Designing a nanobody against a Reichenbachiella tetratricopeptide repeat protein

The target is a tetratricopeptide repeat protein from Reichenbachiella sp., or possibly one domain of it.

Target sequence: KGEYLQAIETFKSGPQSEMTPVYQAMCYLKTDQVNKAIEHLNEALGSSHLIVNQTAEWYLALAYLKENKVNKAQGLLKKITTEKQLYYKQALEILNKIS

Starting nanobody, numbered sequentially along the chain: QVQLQESGGGLVMTGGSLRLSCAVSGRTSSLEAMAWFRQAPGKEREFVSGMDLKSGSTYSADSVKDRFTISRDKTKNTVYLQMNSLKPEDTAVYYCAAAYVFFADDIGDLEDYKYWGQGTQVTVSS

The two are predicted to dock like this:
């Protein structure tokens, strides 16, 4: 139920072209092309739209975990949690598992 | 979307001082980190000094931390590197770099910086 609300908010509040790099990064993460995913996520981080930025930061944290760059992932997950960003509950769950 | 332009380089005697400037333009509101790197002939580009743009906290390489100071004028969107007590080993092209994410333990990691200036030459003579 919450995932549907998040998806609806993403579609309503941002232009779809700004989410394109995030969708590309998700595909690259699924196919184990982590460096390409990070490139697209960095492009998305330039967006002025808050939801695009927060989604990009979340997937960037996941990308760094996949590369075993735990320090960078922890930094992002702590930021996401402290700022109560879109994915803060999921970020907190991961932080509890890796600390 | 973000442009960086360094200035202030030049020739200086050992023991002298220089102040480098990096003018930042474009979509700057999402930037979280800025840093200075340098590259001497035949060497790899290395971290000099950096700043967390949100907190204002600064970080410097051990070789320069008592001599170089990074600062920012937020009203002019400009970051500075004050270089004092210059040595011939400081001779290099100095680059300004910017990133959308600040990593406290990895501020010197070149791969995190998306935007770079063209560089300004600093030459320290004896």
């Amino acid at each position: 139920k919450g995932e549907y609300l998040q998806a609806i908010e993403t579609f309503k509040s941002g232009p779809q072209s700004e989410m394109t790099p995030v969708y590309q990064a998700m595909c690259y993460l699924k196919t184990d092309q982590v460096n390409k995913a990070i490139e697209h996520l960095n492009e998305a981080l330039g967006s002025s739209h808050l939801i695009v930025n927060q989604t990009a930061e979340w997937y960037l944290a996941l990308a760094y975990l996949k590369e075993n760059k735990v320090n960078k992932a922890q930094g992002l997950l702590k930021k996401i949690t402290t700022e109560k960003q879109l994915y803060y509950k999921q970020a907190l769950e991961i932080l509890n598992k890796i600390s | 979307q973000v442009q960086l332009q360094e200035s202030g380089g030049g020739l200086v005697m050992t023991g002298g001082s220089l102040r480098l400037s990096c003018a930042v333009s474009g979509r700057t509101s999402s930037l979280e980190a800025m840093a200075w790197f340098r590259q001497a002939p035949g060497k790899e580009r290395e971290f000099v000094s950096g700043m967390d743009l949100k907190s204002g906290s600064t970080y410097s390489a051990d070789s320069v931390k008592d001599r170089f100071t990074i600062s920012r004028d937020k009203t002019k969107n400009t970051v500075y590197l004050q270089m004092n007590s210059l040595k011939p080993e400081d001779t290099a092209v100095y680059y300004c770099a910017a990133a959308y994410v600040f990593f406290a333990d990895d501020i010197g990691d070149l791969e995190d910086y998306k935007y770079w200036g063209q560089g300004t030459q600093v030459t320290v003579s004896s």

All structures and effects described here come from computation, and none has been measured in an experiment.

The first candidate carries Glu32Leu in the nanobody's CDR1, and it is predicted to be beneficial. Glu32 forms a salt bridge with the target's Lys79 but also sits near the target's negatively charged Glu57. Leucine gives up both interactions and only grazes Lys79. Elsewhere, the nanobody's Lys54 no longer lies close to the like charge of Lys79, and its Val101 stops packing against the target's Leu76. Relief from repulsion may be worth more here than the lost contacts. This candidate becomes the baseline.

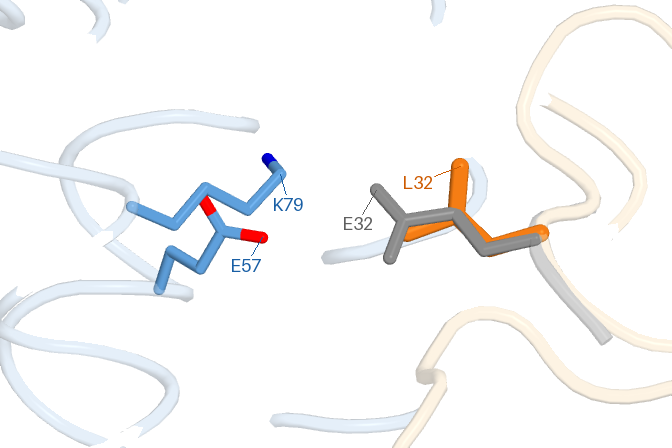
Glu32Leu beside the target's Glu57 and Lys79, with the old side chain in gray, the new one in orange and target residues in blue. Dashes in these pictures mark polar contacts in a single prediction; some don't hold up in repeat predictions, and the text doesn't count them.

Asp109Thr, in CDR3, is predicted to be strongly deleterious. In the baseline, Asp109 makes a salt bridge with Lys72, on a helix of the target. Threonine is polar but uncharged, and the variant has no reliably modelled binding position. Losing the charge pair is the likely cause, and the aspartate stays.

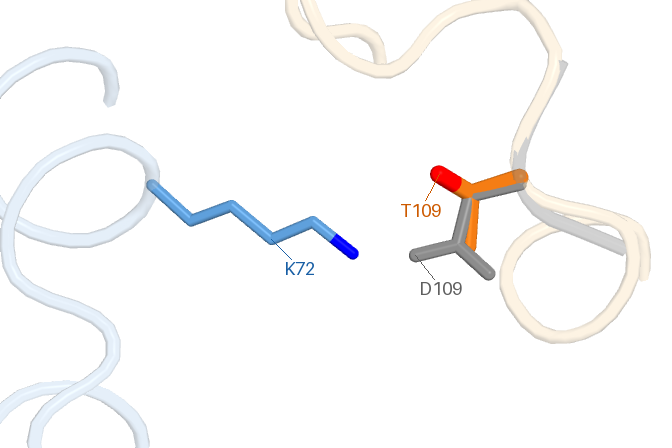
Asp109Thr laid onto the earlier design's pose, with the target's Lys72.

For Phe103Asp, also in CDR3, the prediction is strongly deleterious. The phenylalanine ring rests against the target's Tyr64, Lys72 and Leu76, and with aspartate the complex cannot be modelled with confidence. An acid might seem a good partner for Lys72, but lysine also has a long hydrocarbon stem. Together with the tyrosine and leucine, it probably offers a greasy surface that suits a broad ring better than a small, charged group.

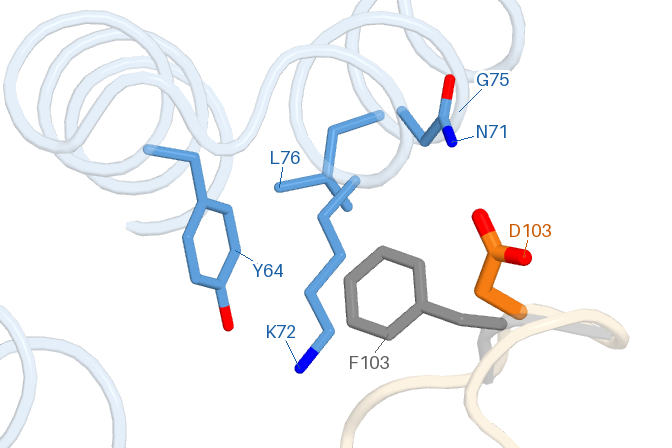
Phe103Asp laid onto the earlier design's pose, with the target's Tyr64, Lys72 and Leu76 among the residues drawn.

The CDR3 substitution Tyr100Phe is predicted to be highly deleterious. Tyr100 lies against the target's Leu45 and Gly46, where glycine's lack of a side chain lets a ring approach the helix closely. Phenylalanine keeps the ring and drops only the hydroxyl, yet no dependable arrangement of the two proteins emerges. The hydroxyl seems to matter, though the packing contacts do not show why.

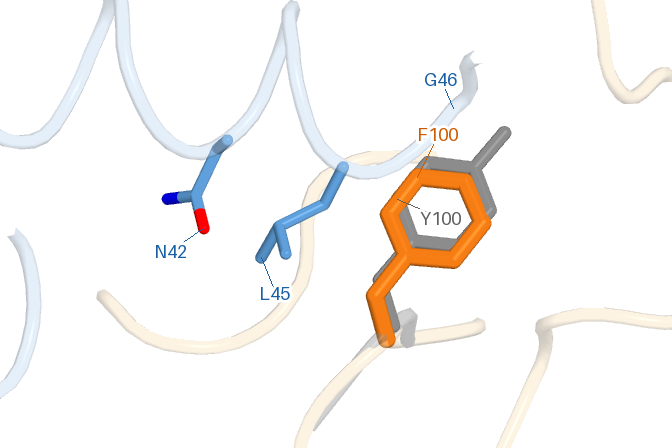
Tyr100Phe with the target's Asn42, Leu45 and Gly46.

In CDR1, Ser30Leu is predicted to be strongly deleterious. The baseline's serine nestles against the target's Gly46, while the leucine variant finds no convincing fit. Polar residues border this part of the target, so a branched, purely hydrophobic side chain may be a poor match.

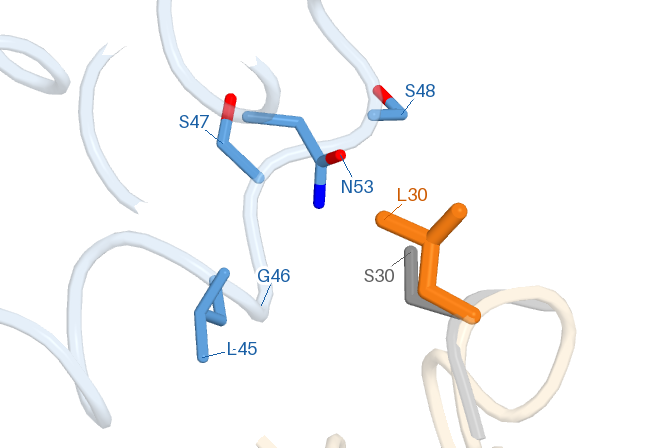
Ser30Leu near the target's Gly46, Ser47, Ser48 and Asn53.

Lys114Arg, in CDR3, is predicted to be deleterious by a wide margin. Lys114 only brushes the target's Asn42 and Glu43, and arginine preserves its charge, yet the variant's placement on the target becomes uncertain. Such light contacts do not explain so large an effect.

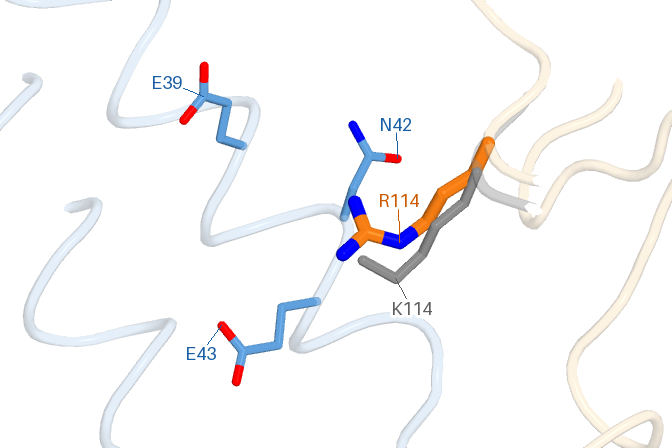
Lys114Arg with the target's Glu39, Asn42 and Glu43.

With Ser30Asp, the predicted effect is strongly deleterious. Serine's packing on the target's Gly46 gives way to a complex with no trustworthy orientation. Aspartate is small and polar, but it holds a negative charge close to the backbone, which may be unfavorable next to the target's carbonyl oxygens. Ser30 remains in the baseline.

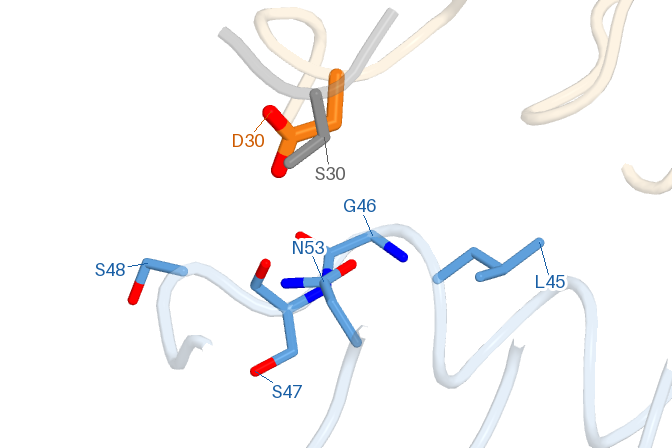
Ser30Asp near the target's Gly46, Ser47, Ser48 and Asn53.

The CDR1 substitution Arg27Lys is predicted to be neutral. In the baseline, Arg27 makes only glancing contact with the target's Glu18, Gly46, Ser47 and Ser48, and lysine does the same. Either long, positive side chain appears adequate beside this mostly loop surface. With nothing gained, the arginine is kept.

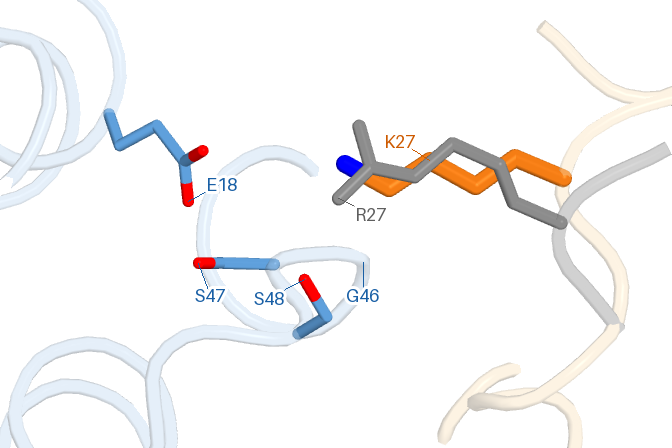
Arg27Lys with the target's Glu18, Gly46, Ser47 and Ser48.

Ser30Lys is predicted to be beneficial. Lysine packs against the target's Gly46 as serine did, and the nanobody's Lys114 now settles against the target's Glu43. Since a longer residue fits at position 30, size alone is unlikely to explain the leucine and aspartate results. Lysine's slender, flexible chain may lie along the surface while its charged tip stays in water. The baseline now carries Glu32Leu/Ser30Lys.

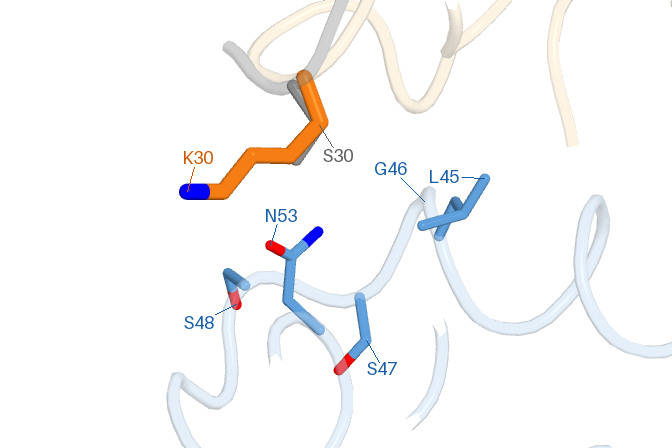
Ser30Lys near the target's Gly46, Ser47, Ser48 and Asn53.

At the same position, Lys30Phe is predicted to be highly deleterious. A rigid ring replaces the flexible chain lying on the target's Gly46, and the model no longer settles on a credible complex. Taken with leucine, this suggests that the site disfavors bulky hydrophobic groups.

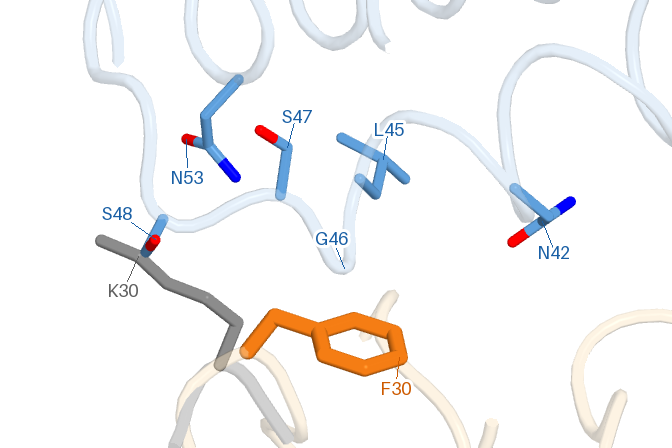
Lys30Phe laid onto the earlier design's pose, near the target's Leu45, Gly46 and Asn53.

The prediction for Phe103Leu is strongly deleterious. Leucine keeps the hydrophobic character of the CDR3 residue that packs against the target's Tyr64, Lys72 and Leu76, but the variant cannot be placed reliably. Being nonpolar is apparently not enough. The breadth and flatness of the ring may be needed to span this patch.

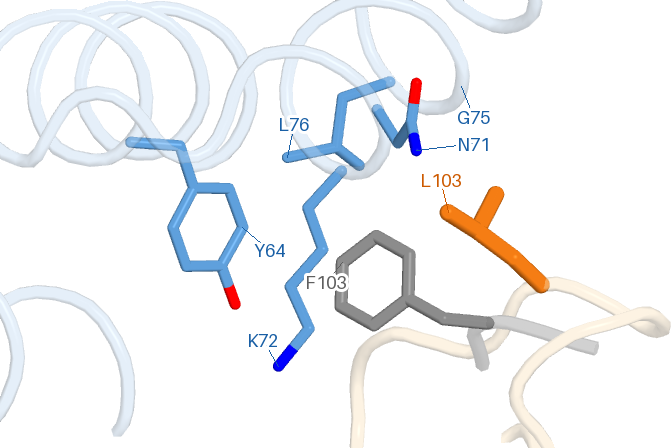
Phe103Leu with the target's Tyr64, Lys72 and Leu76 among the residues drawn.

Glu111Asp, in CDR3, is predicted to be neutral. In the baseline, Glu111 forms salt bridges with the target's Lys69 and Lys72. The shorter aspartate makes no lasting contact with the target, but the nanobody's Asp106 gains a salt bridge to Lys72. One acid in the loop may be compensating for another. The baseline keeps Glu111.

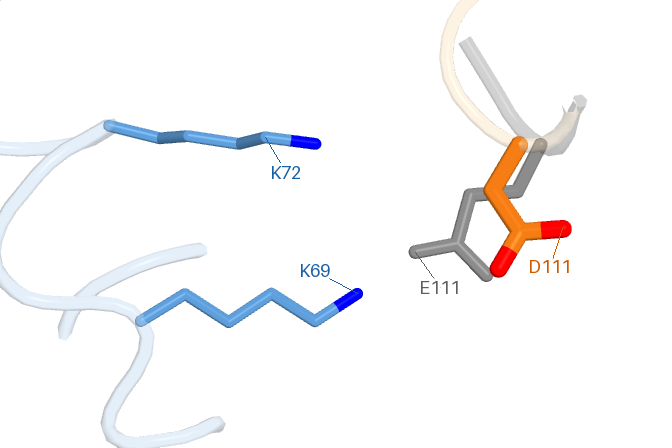
Glu111Asp with the target's Lys69 and Lys72.

Lengthening a nearby CDR3 acid with Asp106Glu is predicted to have an essentially neutral effect. Both aspartate and glutamate pack against the target's Lys72. The extra methylene preserves the charge and adds no new interaction, so reach does not seem critical here. Asp106 is retained.

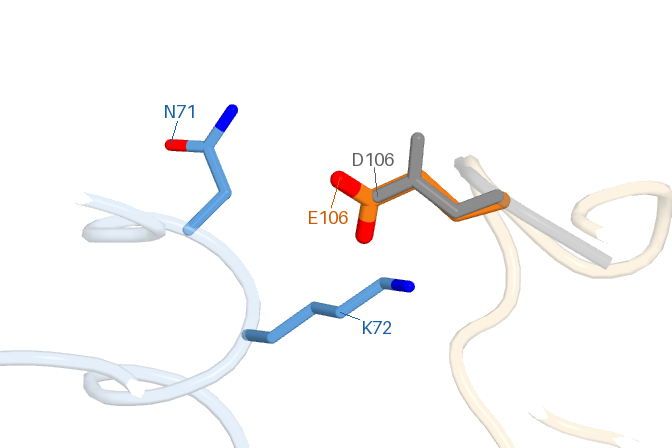
Asp106Glu with the target's Asn71 and Lys72.

Tyr100Ser is predicted to be strongly deleterious. Serine has a hydroxyl but lacks the ring that covers the target's Leu45 and Gly46, and the variant has no well-defined binding position. A hydroxyl so close to the backbone presumably cannot stand in for one at the end of an aromatic ring.

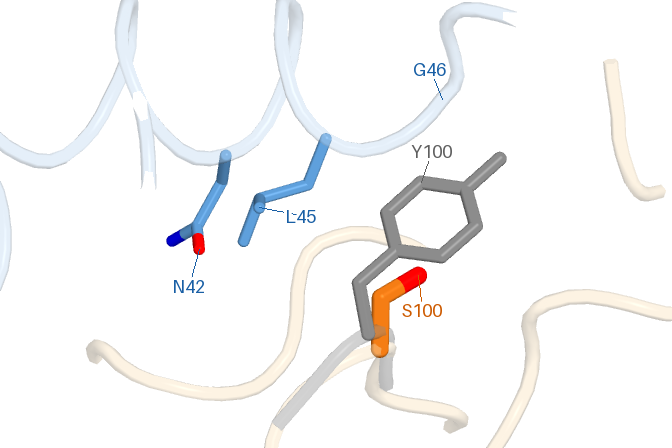
Tyr100Ser with the target's Asn42, Leu45 and Gly46.

For Tyr100Met, the predicted outcome is strongly deleterious. Methionine offers a flexible hydrophobic chain in place of the ring on the target's Leu45 and Gly46, but it yields no credible complex. The phenylalanine, serine and methionine results together suggest that this position needs both the flat ring and its polar tip.

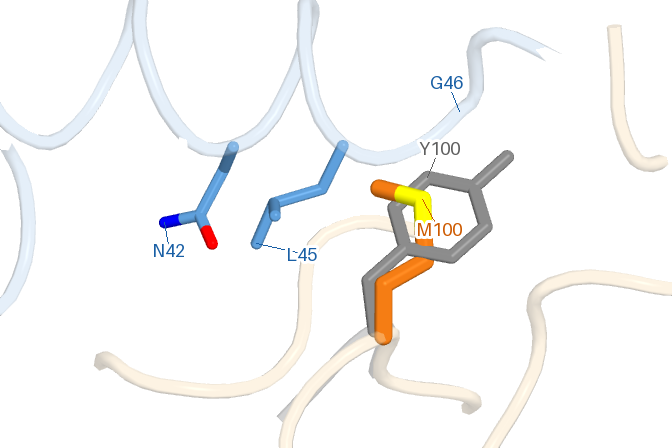
Tyr100Met with the target's Asn42, Leu45 and Gly46.

Asp109Pro is predicted to be deleterious to a large degree. Proline removes the charge that pairs with the target's Lys72, and the nanobody's position becomes uncertain. It may also constrain the CDR3 backbone, but threonine has a similar effect without a ring, so the missing salt bridge is the simpler explanation.

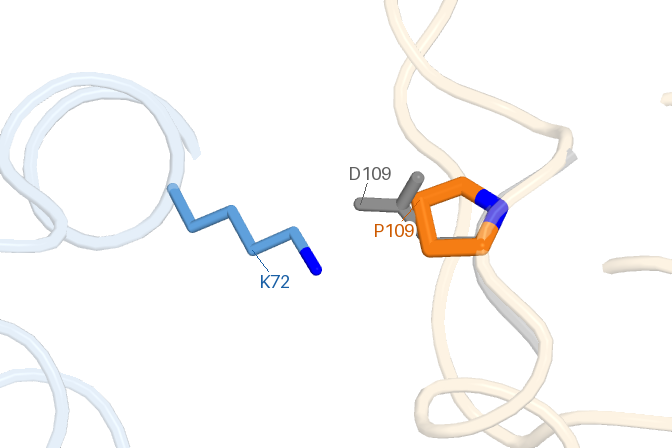
Asp109Pro laid onto the earlier design's pose, with the target's Lys72.

Further along CDR3, Asp112Gln is predicted to be highly deleterious. Asp112 also forms a salt bridge with the target's Lys72. Glutamine can make hydrogen bonds but is longer and uncharged, and no dependable complex is found with it. The other acids in the loop seem unable to cover for this one.

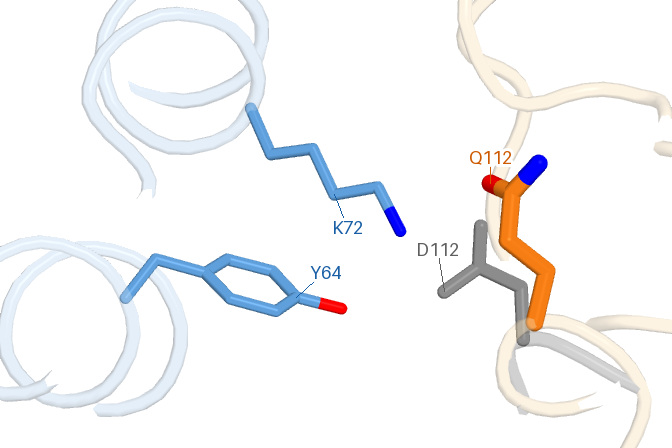
Asp112Gln with the target's Tyr64 and Lys72.

The CDR2 substitution Ser57Thr is predicted to be beneficial. Neither serine nor threonine holds a contact with the target, and the changes appear elsewhere. The nanobody's Tyr100 now also packs against the target's Asn42, and its Tyr115 forms a hydrogen bond with that same asparagine. Meanwhile, Glu111 loses its salt bridge to the target's Lys72, and Lys114 stops packing against the target's Glu43. The added methyl group may subtly alter how the loops sit, but the contacts do not reveal how. Thr57 joins the baseline.

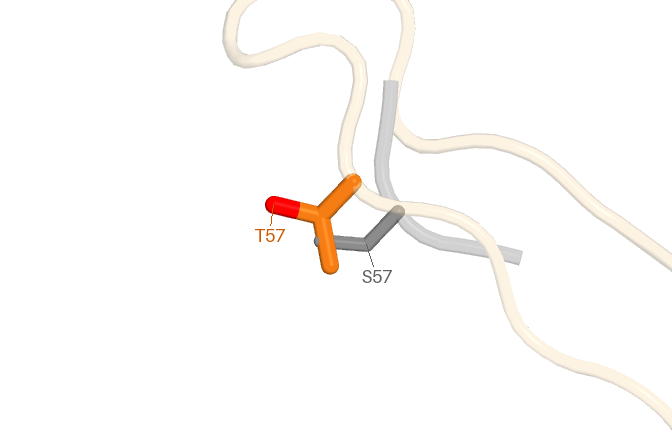
Ser57Thr, with no target residue close enough to be drawn.

Val101Ile, in CDR3, is predicted to be deleterious. Valine lightly touches the target's Leu45 and Leu60. Isoleucine also reaches the target's Tyr64, but all these contacts remain faint, and the nanobody's Asp106 no longer packs against the target's Lys72. The extra bulk may nudge the loop without adding useful packing, so valine stays.

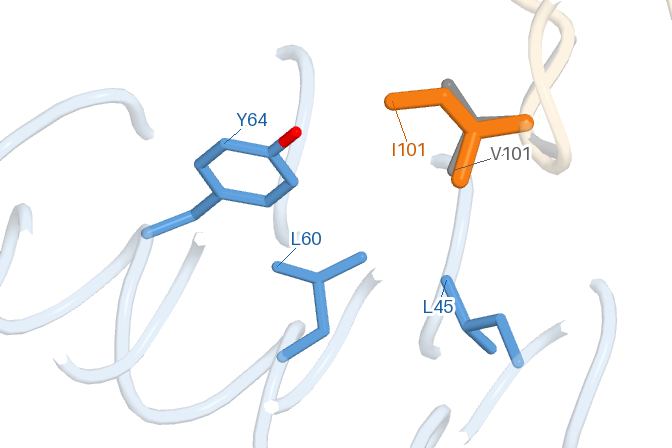
Val101Ile with the target's Leu45, Leu60 and Tyr64.

The best design overall carries Ser30Lys/Glu32Leu/Ser57Thr. It is predicted to be far better than the starting nanobody, although confidence in its modelled interface is only moderate.

Final sequence: QVQLQESGGGLVMTGGSLRLSCAVSGRTSKLLAMAWFRQAPGKEREFVSGMDLKSGTTYSADSVKDRFTISRDKTKNTVYLQMNSLKPEDTAVYYCAAAYVFFADDIGDLEDYKYWGQGTQVTVSS

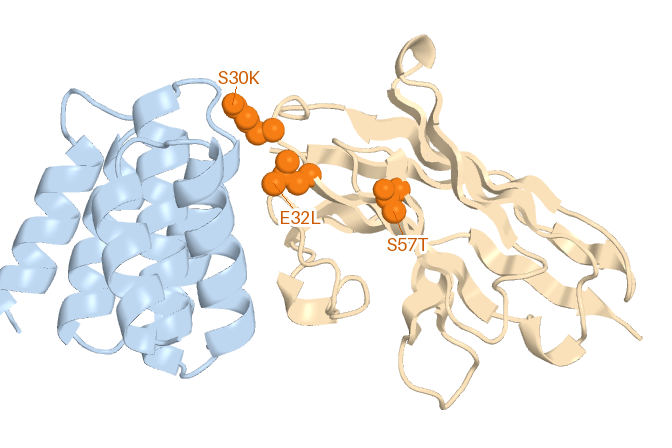
The whole final complex, with the target in pale blue, the nanobody in pale orange and the side chains that differ from the start as orange spheres.

Against this target, the predictions favor an interface carried mainly by aromatic and acidic residues in CDR3. They favor tyrosine at nanobody position 100, lying on the target's Asn42, Leu45 and Gly46, and phenylalanine at 103, covering the target's Tyr64, Lys72 and Leu76. Aspartates at 109 and 112 pair with Lys72, and none of the uncharged replacements tried is tolerated. Nanobody positions 106 and 111 are more forgiving and accept either aspartate or glutamate.

Around that core, the predictions favor lysine at nanobody position 30, packed against the target's Gly46 and Asn53, and leucine over glutamate at 32, where an acid lies near the target's Glu57. Arginine or lysine serves at 27, and threonine is preferred to serine at 57, apparently indirectly. In the final model, the nanobody's Arg27 and Lys54 form salt bridges with the target's Glu18 and Glu83, respectively, while its Gln1 and Tyr115 form hydrogen bonds with the target's Glu43 backbone and Asn42, respectively. The contributions of Gln1, Lys54 and Tyr115 remain untested.

The changes to avoid in the nanobody are bulky hydrophobic residues or aspartate at 30, loss of the ring at 100 or 103, and loss of the negative charge at 109 or 112. Even the conservative substitutions Tyr100Phe, Val101Ile and Lys114Arg are disfavored, so the predictions favor keeping the original side chains at those positions.